Q: The target is a DUF2158 domain-containing protein from Paracoccaceae, with this sequence: MKVELGSVVYLKSGGPLMTVEELGEHADARCAWFVDLAVQREWFALAALQPQDPPKAGVASPAKKVVK

The starting nanobody, numbered sequentially rather than by an antibody scheme, is: QVQLVESGGGSVQAGGSLRLSCAASGSVSSLFAMGWFRQAPGKEREGVAALIIIAGPPYYANSVKGRFTVSLDNAKNTVYLQMNSLKPEDTALYYCAALRYPRGGNSSGGEWDYWGQGTQVTVSA

Here is the predicted structure of the unmutated complex.
Amino acid sequence: MKVELGSVVYLKSGGPLMTVEELGEHADARCAWFVDLAVQREWFALAALQPQDPPKAGVASPAKKVVK
Amino acid sequence: QVQLVESGGGSVQAGGSLRLSCAASGSVSSLFAMGWFRQAPGKEREGVAALIIIAGPPYYANSVKGRFTVSLDNAKNTVYLQMNSLKPEDTALYYCAALRYPRGGNSSGGEWDYWGQGTQVTVSA
Repeated sequence: MKVELGSVVYLKSGGPLMTVEELGEHADARCAWFVDLAVQREWFALAALQPQDPPKAGVASPAKKVVK
Repeated sequence: QVQLVESGGGSVQAGGSLRLSCAASGSVSSLFAMGWFRQAPGKEREGVAALIIIAGPPYYANSVKGRFTVSLDNAKNTVYLQMNSLKPEDTALYYCAALRYPRGGNSSGGEWDYWGQGTQVTVSA
């Protein structure tokens, strides 16, 4: 299971797609998503997360931080 | 401190297109997401579209899906909103907004941290 910053993930139990905003020190990650364009943020254990499309990203090229 | 400057608003007839731009300056490395909101007279401000800067799919309000596209030009720190198939009900003051990474904690209020001054979009029948 490969979860890193910017990974798109969902809870193994089901739920919305989220983006990993921060990796924690205790095998956890803060994930963010939107409801009506209001940001939602919660910490989840990495073991509870299922990556949808690990590392390929595909969208913007490069890890170059489309976002910078 | 981040400053947001919108441009590209104007008047078009129904069915037309406009492209809005929002240039971000200042501490742009602190930003997690950028997005667009709008407010029509007598209505509450509503979210239109958002893009998470590091990665992820764009987010859209249901009323604009398929018609509006949000995109980002990293080299210019500029987010765009391409608006196609415009309808009179899209008439509003459109705001760019930016959301930073939280400082030292959970930020569950849902409010965006920085706002532009707005650009008017008017769609006539």

A: Every structure and effect described here rests on a computed prediction of the interface, not on measurement.

Q: What does the binder swap S108G do?

A: S108, in CDR3, has no lasting contact with the target. The variant comes out level with the start, which remains the baseline. Glycine finds no steady partner either, though binder P57 now meets target L17.

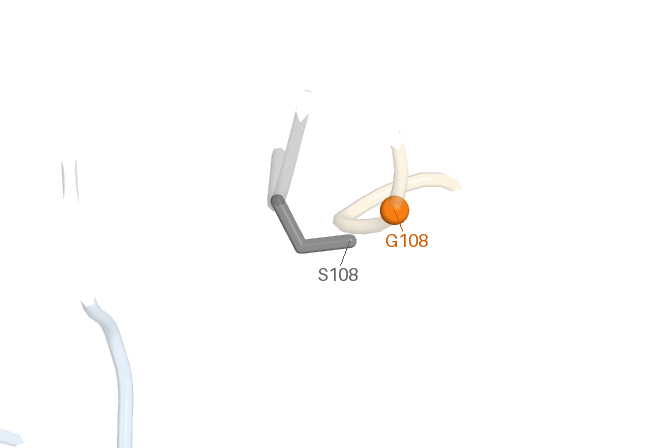
S108G, with the old side chain gray and the new one orange; target residues, blue in close-ups, are too distant to be drawn here. In every panel, a dashed line is a polar contact in that particular model; the text follows the consensus of the predictions, so the two can differ.

Q: What about F32H in CDR1?

A: Binder F32 rests against target E21 and A32. Histidine brings a large predicted loss. The complex has no reliable pose, so the reason is an inference: a smaller, more polar ring may cover this patch poorly.

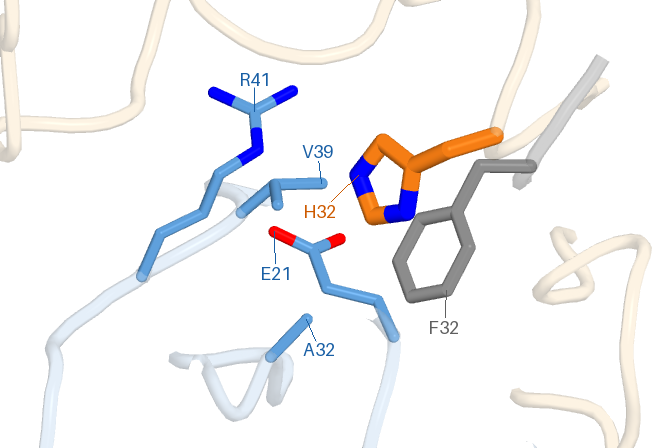
F32H with target E21, A32, V39 and R41.

Q: And F32L?

A: Leucine replaces the same ring over target E21 and A32, and the variant underperforms in silico. Its placement is uncertain, but being hydrophobic seems insufficient here.

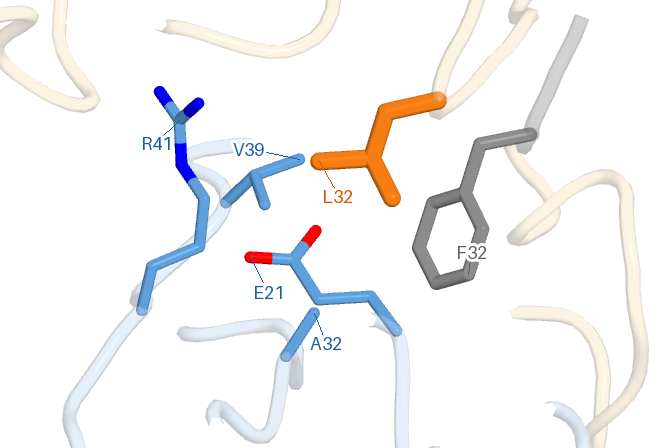
F32L with target E21, A32, V39 and R41.

Q: How does I54D fare in CDR2?

A: Binder I54 lies against target L5 and G6. The swap gives a predicted loss. No dependable pose emerges; plausibly, a charged group is costly to bury against this uncharged surface.

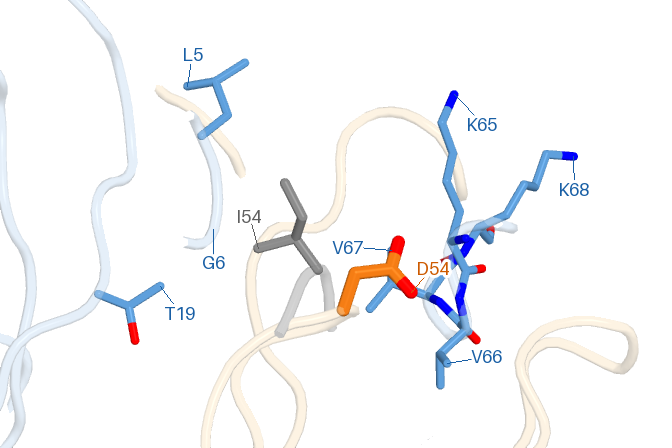
I54D laid onto the earlier design's pose, with target L5, G6, T19 and K65 to K68.

Q: What happens next door with I53L?

A: Binder I53 makes no consistent target contact, and the prediction is essentially unchanged, so the baseline stays. The pose shifts, but leucine also lacks a steady partner, suggesting little role for either side chain at the interface.

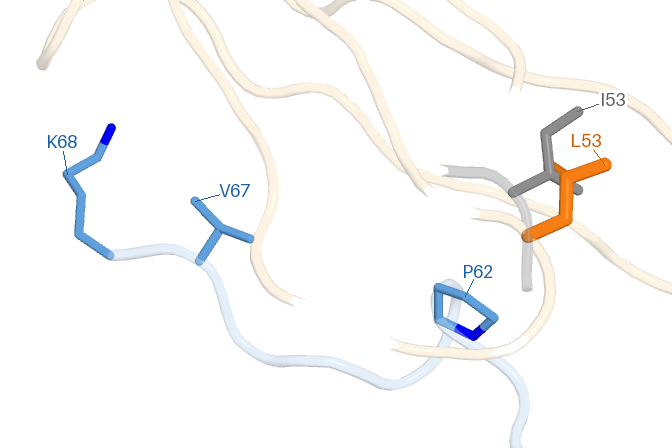
I53L with target P62, V67 and K68.

Q: What does F32I do?

A: This again replaces the ring touching target E21 and A32. It underperforms in silico, without a trustworthy pose. Since histidine, leucine and isoleucine all lose, the site probably favors phenylalanine's combination of size, flatness and hydrophobicity.

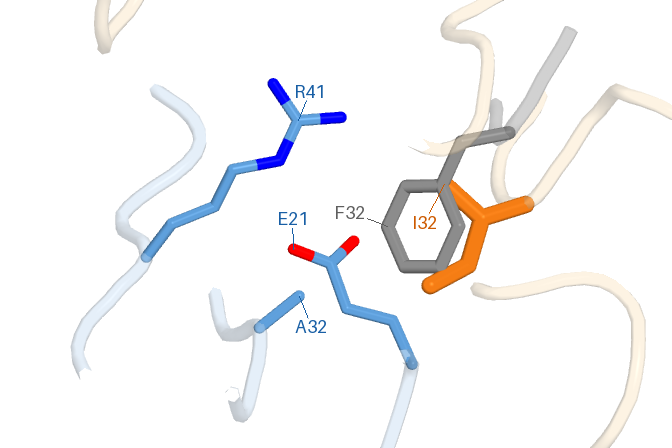
F32I with target E21, A32 and R41.

Q: And N106Y in CDR3?

A: Binder N106 has no stable partner on the target. The variant roughly ties with the baseline and is not kept. The pose moves and binder P57 reaches target L17, but the tyrosine itself settles on nothing.

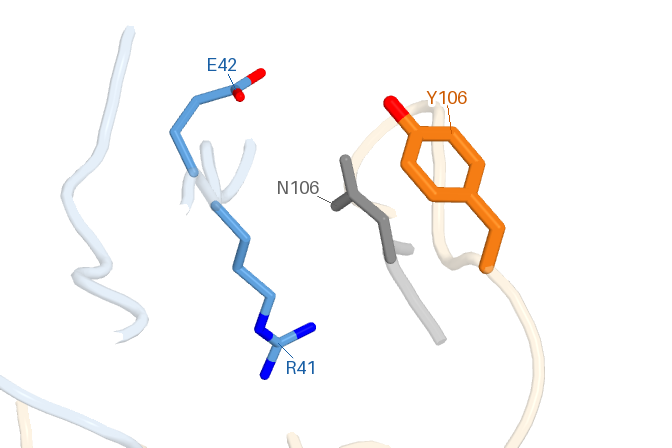
N106Y with target R41 and E42.

Q: How about R100W?

A: Binder R100, in CDR3, hydrogen-bonds through its backbone to target R41. Tryptophan produces a predicted loss and leaves the pose unresolved. A backbone bond could survive this swap, so the contacts do not explain the result; the bulky ring may disturb the loop.

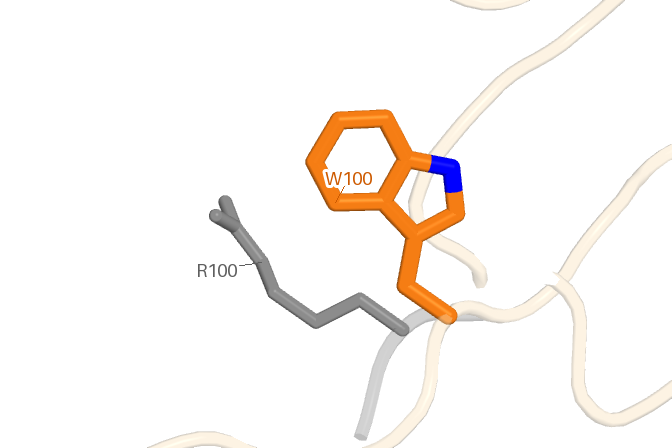
R100W, with no target residue near enough to draw.

Q: What comes of G109R?

A: Binder G109, also in CDR3, has no regular target contact. The variant outperforms the start in silico and becomes the baseline. Arginine only grazes target V39, while binder P57 gains contact with target L17. That P57 contact also appears in neutral variants, so neither readily explains the gain. Replacing a flexible glycine might steady the loop.

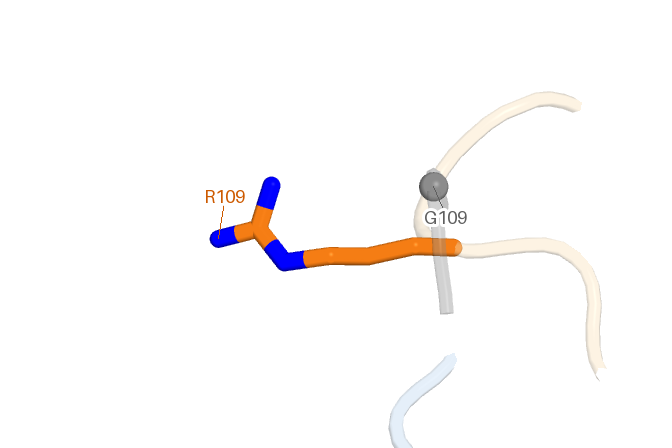
G109R, with no target residue near enough to draw.

Q: With R109 in place, what does G110V do?

A: Binder G110 shares a backbone-to-backbone hydrogen bond with V39, in a target strand. The result is a predicted loss. Valine loses that bond and holds no other contact, perhaps because its branched side chain hinders a close backbone approach.

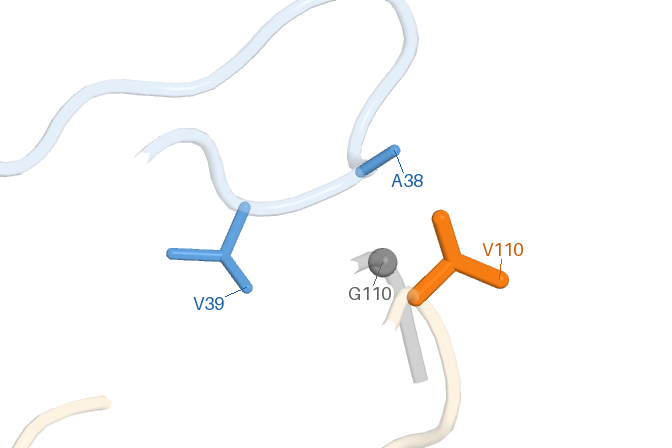
G110V with target A38 and V39.

Q: What about I54T?

A: In this baseline, binder I54 sits against target G6. Threonine underperforms in silico. It merely brushes target G6 and T19, and binder A33 loses contact with target F34. Together with the aspartate result, this suggests a preference for a substantial nonpolar side chain.

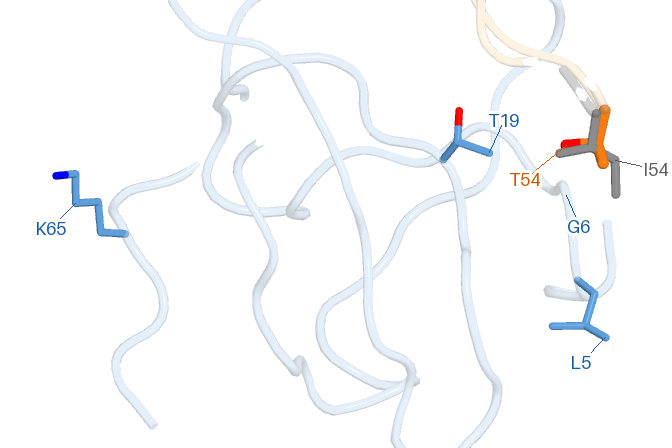
I54T with target L5, G6, T19 and K65.

Q: And G110M?

A: The swap replaces the glycine bonded to the backbone of target V39, and a predicted loss follows. Methionine only skims target A38, V39 and Q40, and a new hydrogen bond from binder Y59 to the backbone of target L17 does not compensate. Both branched and unbranched replacements lose the pairing, which may need glycine's small size or backbone freedom.

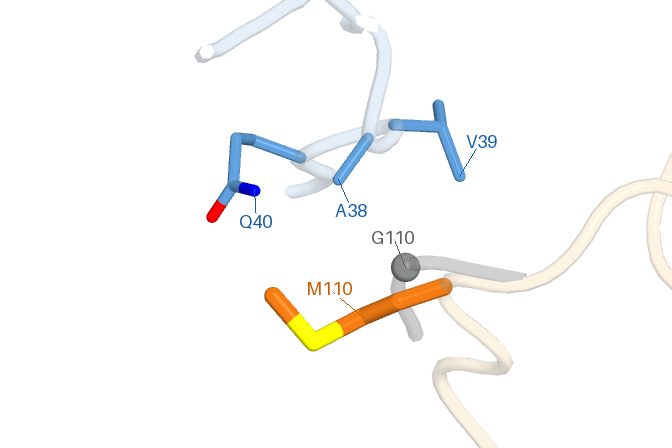
G110M with target A38, V39 and Q40.

Q: How does A33F fare in CDR1?

A: Binder A33 nestles against target F34. This variant underperforms by a wide margin in silico. It cannot be placed with confidence, but a ring probably overfills a space suited to a methyl group.

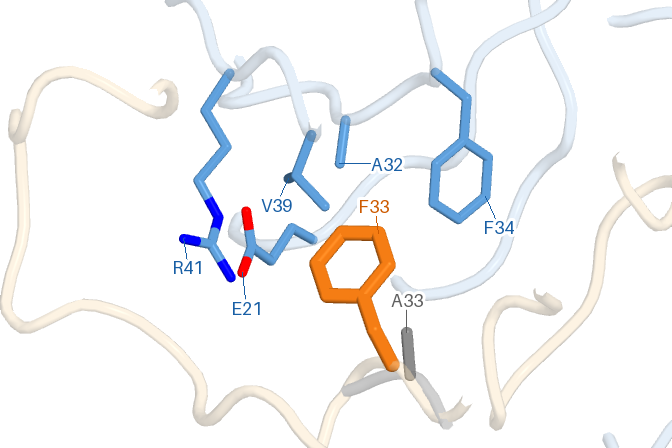
A33F with target E21, A32, F34, V39 and R41.

Q: What does P102A do in CDR3?

A: Binder P102 presses against target E21, R30 and R41. The predicted gain is large, and the swap joins G109R in the baseline. Alanine still touches R41, while its backbone now hydrogen-bonds to E21 and R30; binder Y59 also meets target W33. Proline lacks a backbone NH and restricts the chain, so alanine likely supplies a donor for the glutamate and lets a carbonyl face the arginine.

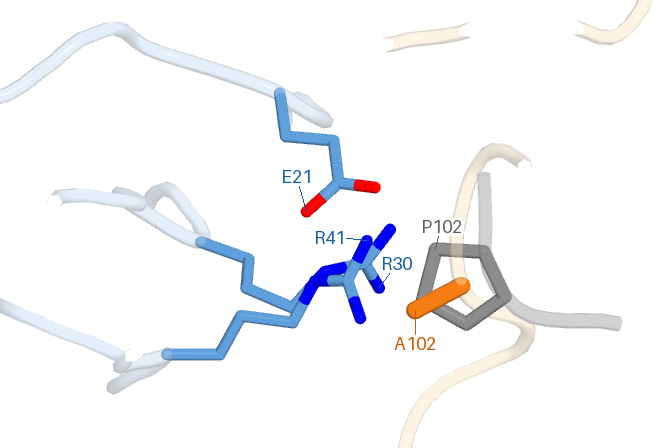
P102A with target E21, R30 and R41.

Q: What does S108G do on this baseline?

A: Binder S108 now leans on target R41. The variant outperforms the baseline in silico and is carried forward. The pose shifts, and G108 forms a backbone-to-backbone hydrogen bond with R41. The backbone of binder G105 bonds to target W43, while binder S107 and R109 contact target R41 and A38, respectively. Glycine probably lets the loop lie along the target strand. The same swap is neutral in the starting design, so its benefit appears to depend on G109R, P102A or both.

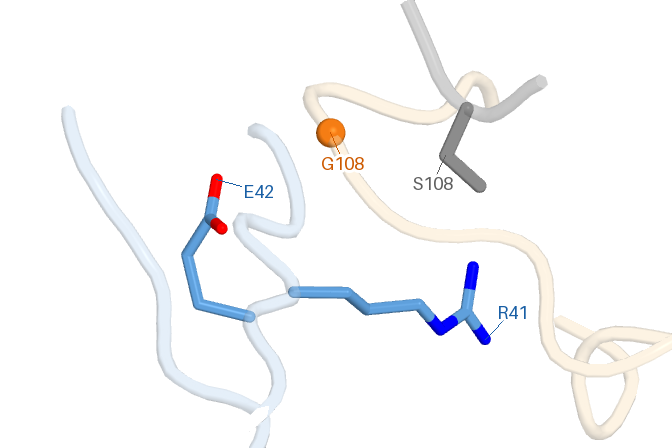
S108G, with the old binder laid onto the new pose beside target R41 and E42.

Q: And Y101D?

A: Binder Y101, in CDR3, rests on target E21. The swap causes a large predicted loss. Aspartate puts a negative charge close to that glutamate, making repulsion the likely cause. Binder A33 and L99 lose target F34, and binder S107 loses target R41. New contacts from binder Y59 to target D36 and L37 do not make up for it.

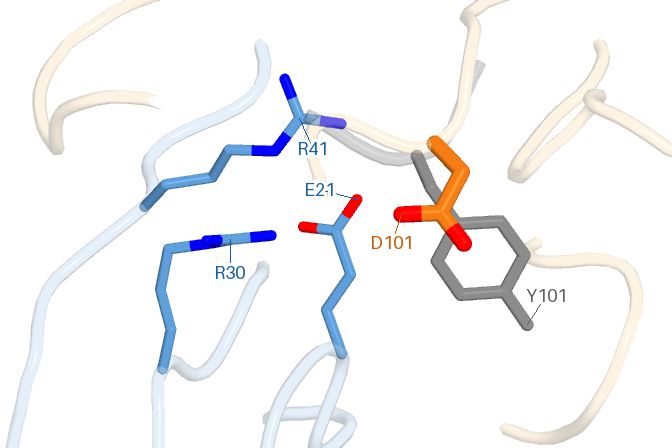
Y101D with target E21, R30 and R41.

Q: Which design comes out best overall?

A: The one combining P102A, S108G and G109R, which far outperforms the start in silico and has a confidently predicted interface. Its sequence is: QVQLVESGGGSVQAGGSLRLSCAASGSVSSLFAMGWFRQAPGKEREGVAALIIIAGPPYYANSVKGRFTVSLDNAKNTVYLQMNSLKPEDTALYYCAALRYARGGNSGRGEWDYWGQGTQVTVSA

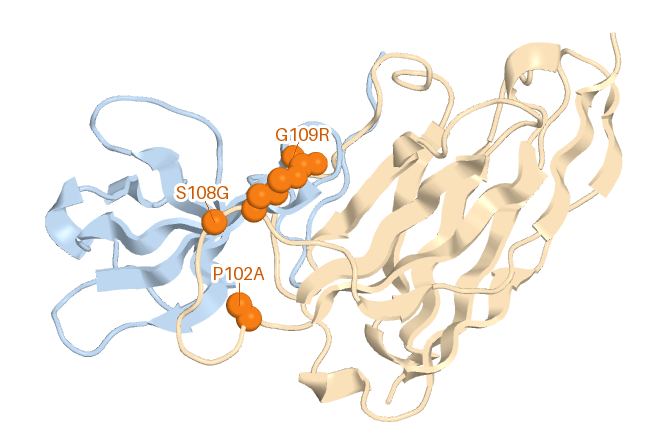
The whole final complex, with the target pale blue, the binder pale orange and the side chains changed by P102A, S108G and G109R as orange spheres.

Q: So what does this target want from a binder?

A: The predictions favor a CDR3 that offers its backbone to the target's strands. Glycines at binder positions 108 and 110 pair with target R41 and V39, and alanine at 102 bonds to target E21 and R30. The backbones of binder R100 and G105 add bonds to target R41 and W43. Arginine is favored over glycine at 109 and over tryptophan at 100, for unclear reasons.

They also favor closely fitted nonpolar side chains: phenylalanine at binder position 32 over target T19, E21 and A32, a small alanine at 33 against target F34, and isoleucine at 54 beside target G6. Binder A50, I52, Y59, L99 and W112 also surround target F34, though no swap tests them.

The changes to avoid, by these predictions, are bulk at binder positions 33 and 110, smaller replacements for the ring at 32, short polar residues at 54, proline at 102, and a negative charge in place of Y101, next to target E21.